The binder covers a largely helical face of the target, Zinc finger RNA-binding protein-like from Bilateria (the sequence below may be one domain of it). One helical stretch offers a greasy strip of leucine and alanine. A second adds alanine, methionine and histidine, and lysines and arginines sit around the edges. The binder is a 73-residue minibinder. Everything here, structures and outcomes alike, is computed, not measured: each effect I report rests on how a structure prediction model rated the interface.

Target: MDDAKVEASKPATPSQGDSKTEDSLSALAALQSDVQPVGHDYVEEVRNDEGKVIRFHCKLCECSFNDPNAKEMHLKGRRHRLQYKKKVNPELQVEVKPSIRARKIQEEKMRKQMQKEEYWRRREEEERWRMEMRYG
Starting binder: GRFRRLFEELEDRFDDEYDDALDYFEQVFDIAEEMGLSDEQLEELFDELYEMHKNMEPFRRMYRAFKRLMRRQ

Modelled complex:
Amino acid sequence: MDDAKVEASKPATPSQGDSKTEDSLSALAALQSDVQPVGHDYVEEVRNDEGKVIRFHCKLCECSFNDPNAKEMHLKGRRHRLQYKKKVNPELQVEVKPSIRARKIQEEKMRKQMQKEEYWRRREEEERWRMEMRYG
Amino acid sequence: GRFRRLFEELEDRFDDEYDDALDYFEQVFDIAEEMGLSDEQLEELFDELYEMHKNMEPFRRMYRAFKRLMRRQ
Repeated sequence: MDDAKVEASKPATPSQGDSKTEDSLSALAALQSDVQPVGHDYVEEVRNDEGKVIRFHCKLCECSFNDPNAKEMHLKGRRHRLQYKKKVNPELQVEVKPSIRARKIQEEKMRKQMQKEEYWRRREEEERWRMEMRYG
Repeated sequence: GRFRRLFEELEDRFDDEYDDALDYFEQVFDIAEEMGLSDEQLEELFDELYEMHKNMEPFRRMYRAFKRLMRRQ
């Protein structure tokens, strides 16, 4: 389901220097330009007495930023685009992935379940061995 | 790989209110791993990105946590 990351590494033309760091910056810039921010109309600007914007507030996610770059990063963020899809435009395509926290919780549950199964399997083996010793 | 595991360890230190910064960092880690960067090159990459984004408090906090994580490696 999550194959988009490979495509994000589409061939960036090597610059005149062969530095991997410069190539990585170019690839990141290309990836960031492909993500379309949405919902600019839902961001409110709070201004000071001089008319200067001092804070941004997203009404869809109910969060605030004190910096225009943070606003831009938010509007491109997966969380925000999901909120926009849910509340404004259901046809927007957003990459679906489980939250990383939810995935870790599920993995912990599976690990505990496997430990329980191993425990009962060993007790069953011990019981069978005890029965063999008694009858044998 | 290794950079994916480093990102996941970094992610453990932040609540979901940092999801925007986490999404950005994840993309950087993924690109760095695909391009075969060394640990030193990854740090150089994030140092450059820090200069662009240091006015954002969530980014600064995550960058500092990243630098601490890299020192323990």

At the start, binder helix 2 did much of the covering. Its Tyr24 packed against target Leu28, Gln32 and Met73, and its Asp20 hydrogen-bonded to target His74. Leu45, Glu48 and Leu49 on helix 3 packed around target Leu25, while two loop residues, Leu37 and Met56, covered target Lys20 and the Asn69/Ala70/Met73 patch. Each step below was tried on the incumbent, meaning the best design so far.

Step 1 combined L37F, in the loop after helix 2, with L49I on helix 3. With these in place, the incumbent was predicted to be much the better binder, so it stayed. In it, Leu37 packed on target Lys20, and Leu49 on target Leu25 and Leu28. The variant got no pose the model trusted, so there were no new contacts to read. Both swaps stayed greasy but changed side-chain shape, which may be what mattered.

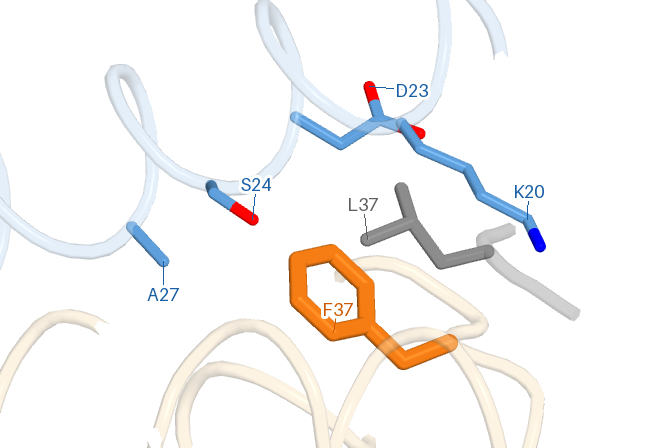
Close-up of the L37F variant on the target, with the old side chain gray, the new one orange, and target Lys20, Asp23, Ser24 and Ala27 blue. Only one of the repeated predictions is pictured each time, with dashes for its possible hydrogen bonds; the discussion ignores those that don't recur across predictions.

Step 2 paired I31V on helix 2 with E43I on helix 3. The variant was predicted to be affinity-enhancing, by a plain margin, and both swaps were carried forward. Oddly, the contacts shrank. Ile31 had packed on target Ser24, Ala27 and Leu28, whereas Val31 kept only Ser24. Position 43 had no steady target contact before or after, and binder Glu26 lost its salt bridge with target Lys97. The contacts don't explain this gain.

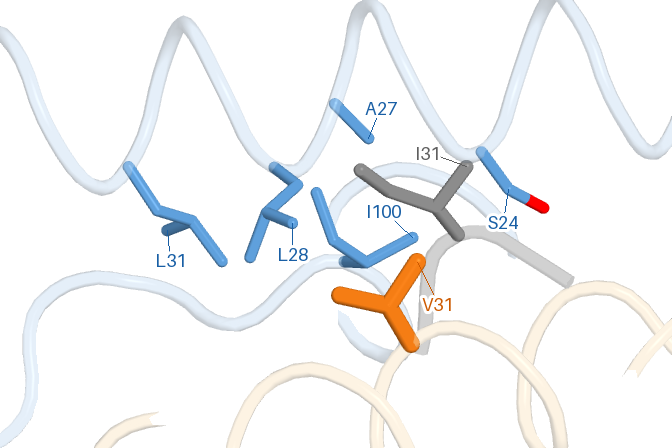
Close-up of the I31V variant on the target, with Ser24, Ala27, Leu28, Leu31 and Ile100 drawn.

Step 3 brought A21V and V28A, both on helix 2. The new binder was predicted to hold the target more tightly, again plainly, and it became the incumbent with both swaps kept. Ala21 had no steady contact, while Val21 lightly touched target Met73, probably because it is larger. Val28 had packed on target Leu28, and Ala28 only grazed it. Nearby, binder Asp20 gained packing on Met73. Which swap helped can't be separated.

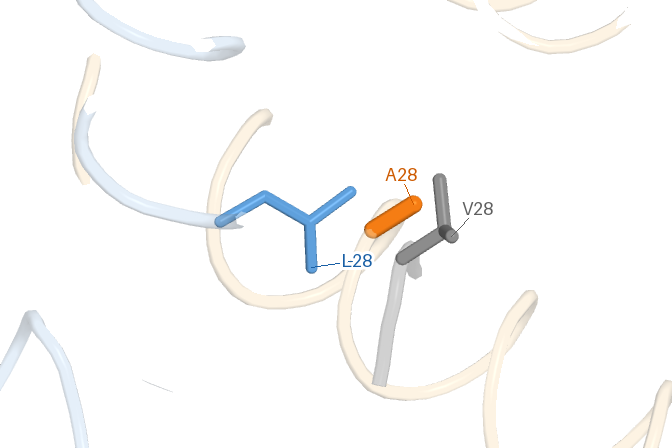
Close-up of the V28A variant on the target, with Leu28 drawn.

Step 4 joined D23E on helix 2 with G36A in the loop after it. Introducing them was predicted to raise affinity plainly, and both were kept. Asp23's side chain had hydrogen-bonded to the backbone of target Arg78. Glu23 kept that bond, packed on Gly77 and added a salt bridge with Arg81, plausibly because it carries the same charge on a longer side chain. Ala36 kept its backbone hydrogen bond to target Lys20, and Met35 gained one there too while losing its packing on Ser24. Asp19 lost its packing on Arg79.

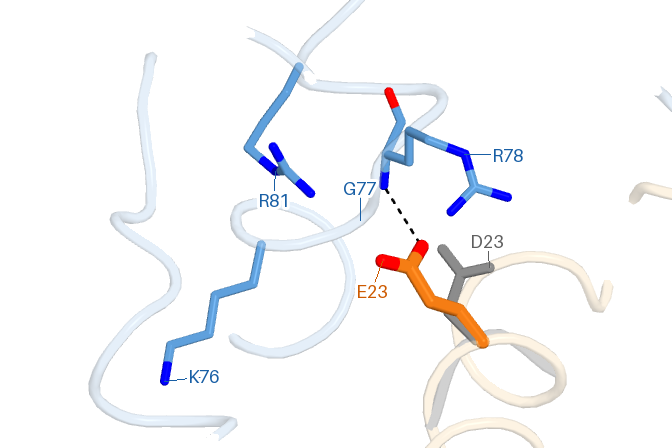
Close-up of the D23E variant on the target, with Lys76, Gly77, Arg78 and Arg81 drawn.

Step 5 tried D16T, in the loop before helix 2, with A28H on helix 2. Swapping these in was predicted to leave a much weaker binder, so the incumbent stood. Asp16 had made both a salt bridge and a backbone hydrogen bond with target Arg79, and Thr16 made neither. An uncharged side chain can't form that salt bridge, which may be part of the cost. His28 packed more fully on Leu28 than Ala28 had, but the pose shifted, and helix 1 lost its contacts with target Ile100 and Lys104.

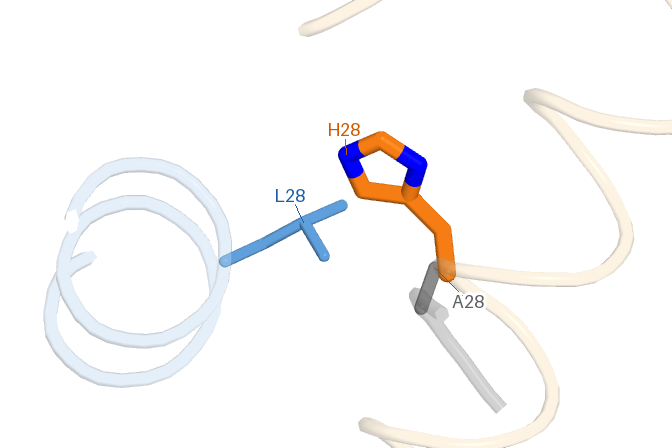
Close-up of the A28H variant on the target, with Leu28 drawn.

Step 6 put two aromatics on helix 2, E23W and Q27Y. If they went ahead, the incumbent was predicted to be the better binder by far, and it was retained. Trp23 packed on target Arg78 but gave up Glu23's hydrogen bond and its salt bridge with Arg81, as expected of a side chain with no negative charge. Tyr27 traded a hydrogen bond to Gln32 for broad packing on Leu28, Gln32, Val35, Lys97 and Pro98. Extra contact there did not rescue the prediction.

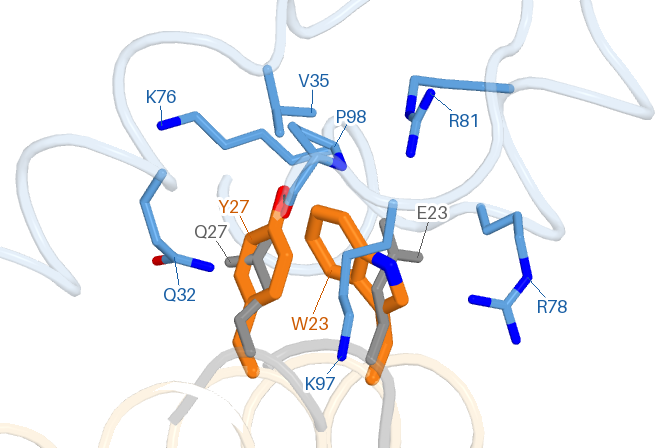
Close-up of the E23W, Q27Y variant on the target, with Gln32, Val35, Lys76, Arg78, Arg81, Lys97 and Pro98 drawn.

Step 7 was Y24M with E26R, also on helix 2. The variant was predicted to be strongly affinity-lowering and was dropped. Tyr24 had packed on target Leu28, Gln32 and Met73, while Glu26 lightly touched Lys97. The model had no trusted pose for the variant, so the new contacts are unknown. Arg26 would have put a positive charge near a lysine, a likely source of repulsion, but losing the tyrosine could matter just as much.

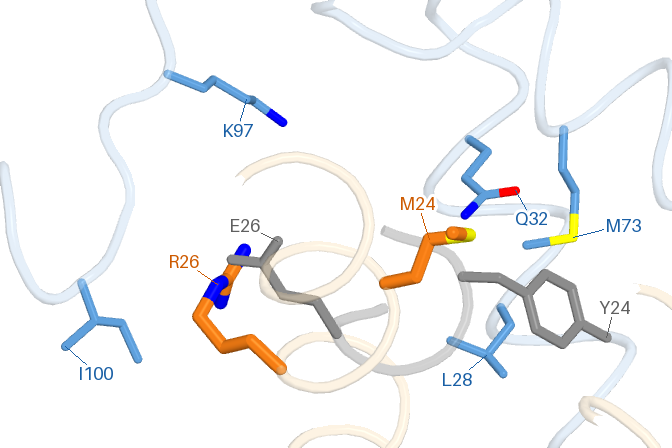
Close-up of the Y24M, E26R variant on the target, with Leu28, Gln32, Met73, Lys97 and Ile100 drawn.

Step 8 combined D20V on helix 2 with M56K in the loop after helix 3. The binder was predicted to hold the target far less tightly, leaving the incumbent in place. Asp20 had hydrogen-bonded to and packed on target His74, and Met56 had packed on Asp67, Asn69, Ala70 and Met73. No reliable pose came back. Valine's side chain can't make Asp20's hydrogen bond, and lysine puts a charge where a greasy side chain had been, so either swap could be responsible.

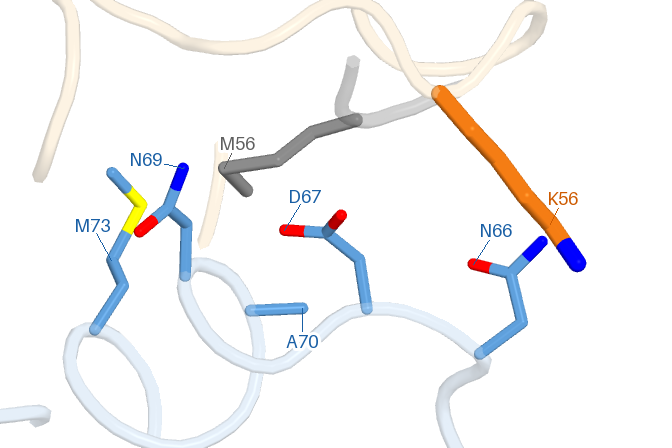
Close-up of the M56K variant on the target, with Asn66, Asp67, Asn69, Ala70 and Met73 drawn.

Step 9 took E8A on helix 1 and L37E in the loop after helix 2. Introducing them was predicted to lower affinity by a large margin, so neither was kept. Glu8 had only grazed target Ile100 and Lys104, while Leu37 packed on Lys20. A glutamate beside a lysine sounds attractive on charge alone, yet the prediction gave it no support. With no dependable pose, the contacts can't say why.

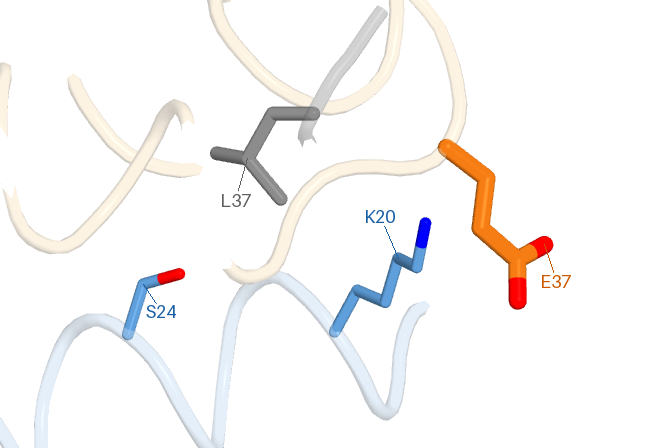
Close-up of the L37E variant on the target, with Lys20 and Ser24 drawn.

Step 10 set two phenylalanines on helix 3, L45F and E48F. Swapping them in was predicted to leave a far weaker binder, and the incumbent remained. Phe45 moved from target Ser24 and Leu25 to Ala27, Leu28 and Leu31, and Phe48 packed on Ser24 as well as Leu25. The pose shifted, however, and Tyr24 lost its packing on Leu28 and Gln32. Two bulkier rings may have been too much for the space, though the swaps weren't tested apart.

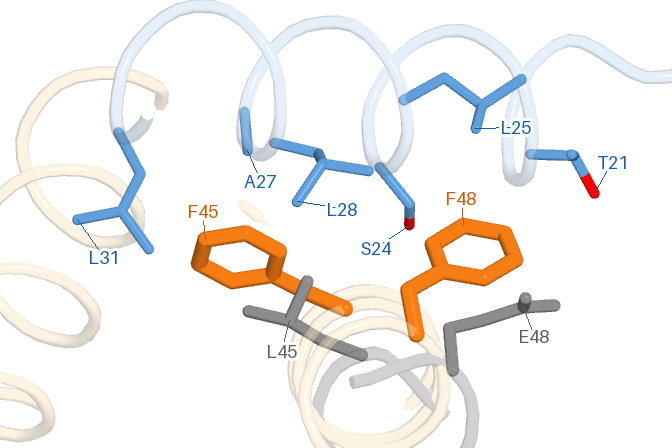
Close-up of the L45F, E48F variant on the target, with Thr21, Ser24, Leu25, Ala27, Leu28 and Leu31 drawn.

Step 11 used tyrosines instead, E48Y on helix 3 and M56Y in the loop beyond it. With them, the incumbent was predicted to be much the better binder and was kept. Tyr48 still packed on target Leu25. Tyr56 held Ala70 and Met73 but lost Asp67 and Asn69, perhaps because a rigid ring follows that surface less easily than methionine. Asp20 also lost its packing on His74, though Glu26 gained a salt bridge with Arg103.

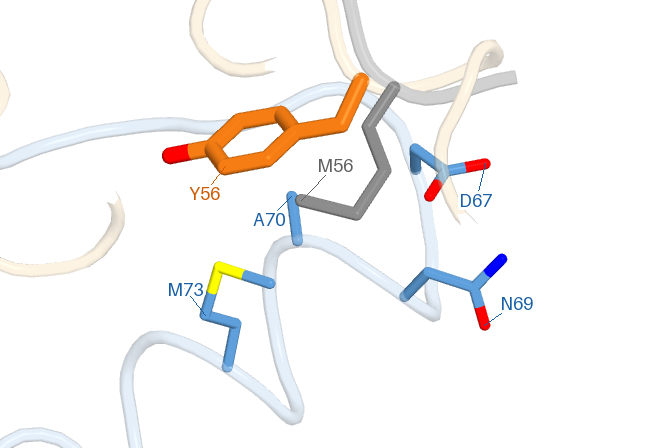
Close-up of the M56Y variant on the target, with Asp67, Asn69, Ala70 and Met73 drawn.

Step 12 made D16E, in the loop before helix 2, and N55G, in the loop after helix 3. The pair was predicted to be strongly affinity-lowering, so it went no further. Glu16 kept the negative charge but lost both of Asp16's links to target Arg79, which suggests that side-chain length matters here as well as charge. Position 55 grazed Asp67 before and after. The pose shifted, and Tyr24 and Gln27 lost contacts with Leu28 and Gln32.

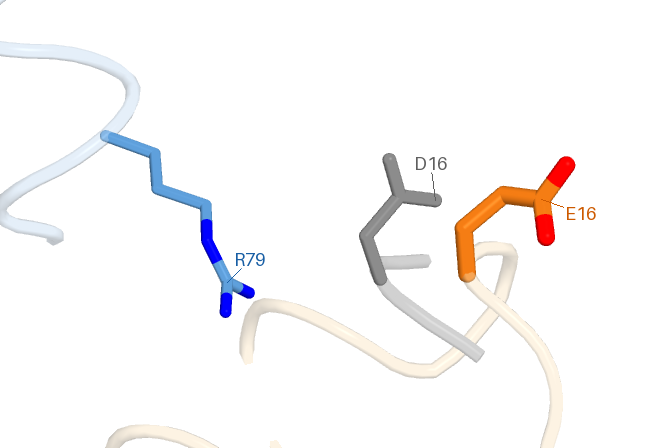
Close-up of the D16E variant on the target, with Arg79 drawn.

Step 13 paired D20K with E26S, both on helix 2. The binder was predicted to hold the target far less tightly, and the incumbent stayed. Asp20's hydrogen bond to target His74 was again at stake, along with Glu26's light touch on Lys97. The model offered no confident placement. Lysine reverses the charge at position 20, on a stretch of target rich in lysine and arginine, so repulsion is a fair guess.

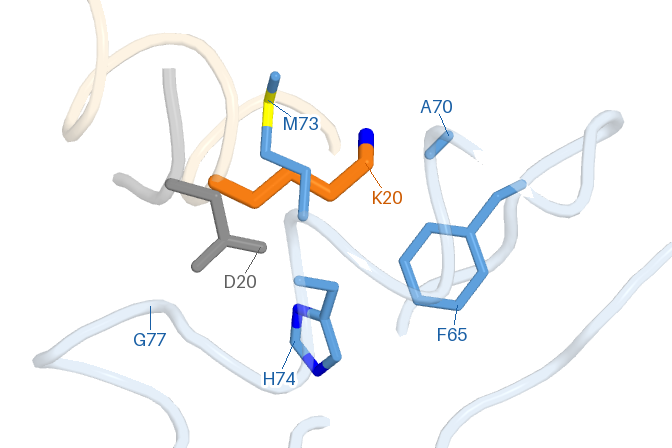
Close-up of the D20K variant on the target, with Phe65, Ala70, Met73, His74 and Gly77 drawn.

Step 14 combined E26D on helix 2 with E44M on helix 3. Introducing them was predicted to keep affinity about the same, so the incumbent was not replaced. Asp26 formed a salt bridge with target Lys97, and Met44 removed a like-charge pairing with Asp18, lightly touching Gln16, Gly17, Asp18 and Thr21 instead. Meanwhile helix 1 lost Glu11's packing on Ile100 and Asp12's salt bridge with Lys104. Gains and losses may simply have offset each other.

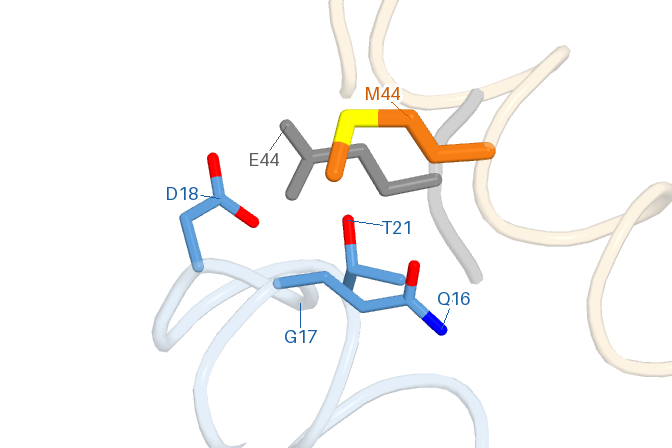
Close-up of the E44M variant on the target, with Gln16, Gly17, Asp18 and Thr21 drawn.

Step 15 tried E11Q on helix 1 with L49D on helix 3. Swapping these in was predicted to leave a much weaker binder, and neither was kept. Glu11 had packed on target Ile100, and Leu49 on Leu25 and Leu28. There was no trusted pose to inspect. An aspartate facing two leucines would put a charge against a greasy surface, which is a plausible problem.

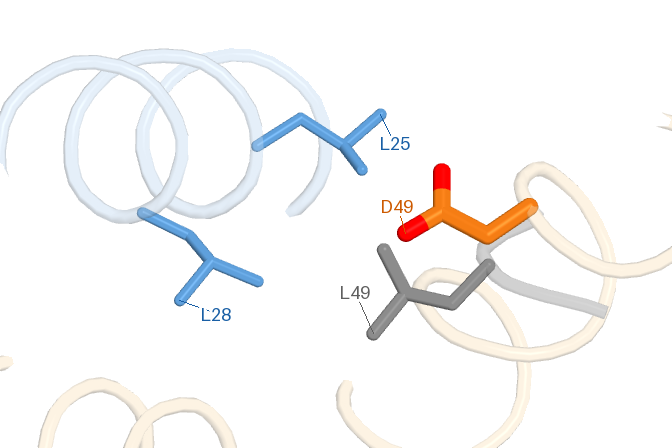
Close-up of the L49D variant on the target, with Leu25 and Leu28 drawn.

Step 16 matched D12E on helix 1 with M56G in the loop after helix 3. If they went ahead, the incumbent was predicted to be the better binder by a wide margin, so it held. Asp12 had a salt bridge with target Lys104, and Met56 covered Asp67, Asn69, Ala70 and Met73. Glycine has no side chain to cover that patch, a likely loss, but with no reliable pose D12E can't be cleared.

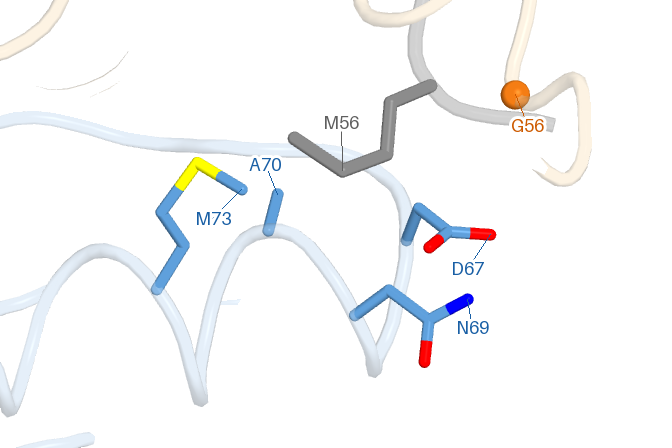
Close-up of the M56G variant on the target, with Asp67, Asn69, Ala70 and Met73 drawn.

Step 17 returned to E11Q, this time with L45M on helix 3. The variant was predicted to be affinity-preserving, about level with the incumbent, which therefore stayed. Gln11 lost its steady contact with target Ile100, and Asp12 and Gln41 lost theirs with Lys104 and Lys20. Met45 kept Ser24 and Leu25 and added Leu28, and Met35 picked up Ser24. Methionine is greasy like leucine, which may be why the strip stayed covered.

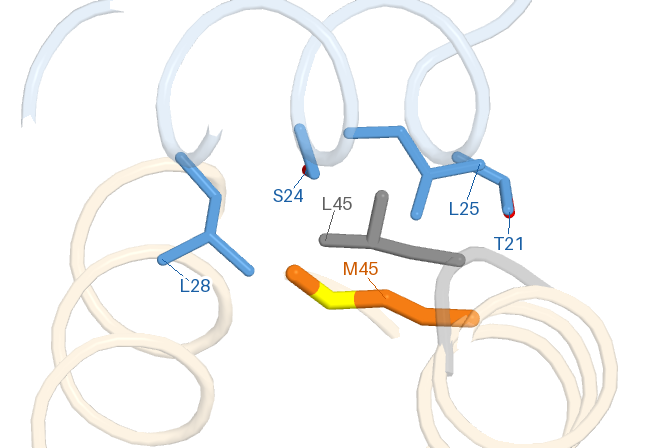
Close-up of the L45M variant on the target, with Thr21, Ser24, Leu25 and Leu28 drawn.

Step 18 joined L37K, in the loop after helix 2, with Q41D at the start of helix 3. The binder was predicted to hold the target far less tightly, and the swaps were rejected. Leu37 and Gln41 had both packed on target Lys20. Lys37 would have set like charge against like, a reasonable suspect, but no trusted pose was available and Asp41 came along with it.

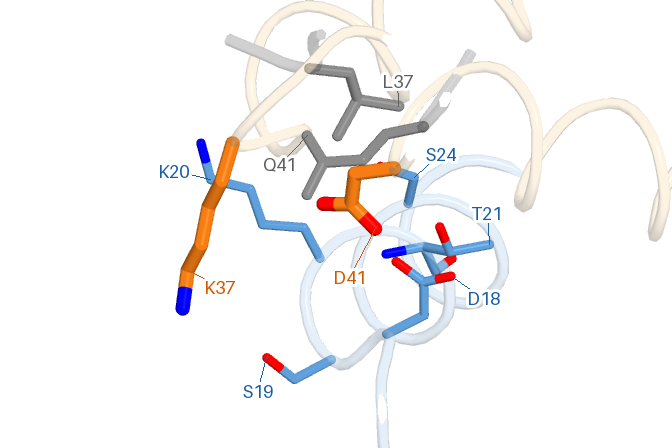
Close-up of the Q41D, L37K variant on the target, with Asp18, Ser19, Lys20, Thr21 and Ser24 drawn.

That leaves the step 4 design as the overall best, carrying A21V, D23E, V28A, I31V, G36A and E43I. It was predicted to bind far more strongly than the start.

Best design: GRFRRLFEELEDRFDDEYDDVLEYFEQAFDVAEEMALSDEQLIELFDELYEMHKNMEPFRRMYRAFKRLMRRQ

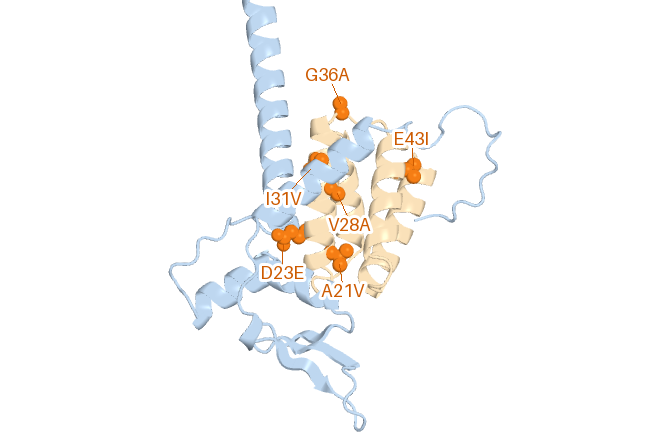
The whole final complex, with the target pale blue, the binder pale orange, and the side chains that differ from the start shown as orange spheres.

So what does this target want from a binder? The predictions favor greasy side chains over its leucine strip: Leu49 over Leu25 and Leu28, and leucine at 45, where methionine came out level. They also favor Tyr24 across Leu28, Gln32 and Met73, Met56 over the Asn69/Ala70/Met73 patch, and Leu37 against Lys20. Phenylalanine, glutamate and lysine at 37 all sat in variants that fell badly, as did lysine, tyrosine and glycine at 56.

Around the rim, they favor acids of the right length: Asp16 for Arg79, Asp20 for His74, and Glu23 for Arg81 and the Arg78 backbone. Asp12 pairs with Lys104, but both level variants lost that link, so it looks less critical. At 26, aspartate came out level, while arginine and serine appeared only in failing pairs.

What to avoid, on these predictions, is charge against the leucines, positive charge near the lysines and arginines, and extra bulk on helices 2 and 3. Alanine at 28 and valine at 31 both arrived in improved designs despite touching less, so more contact isn't automatically better. Nearly every swap came with a partner that was never tested alone, so treat the single-position lessons as leads, not proof.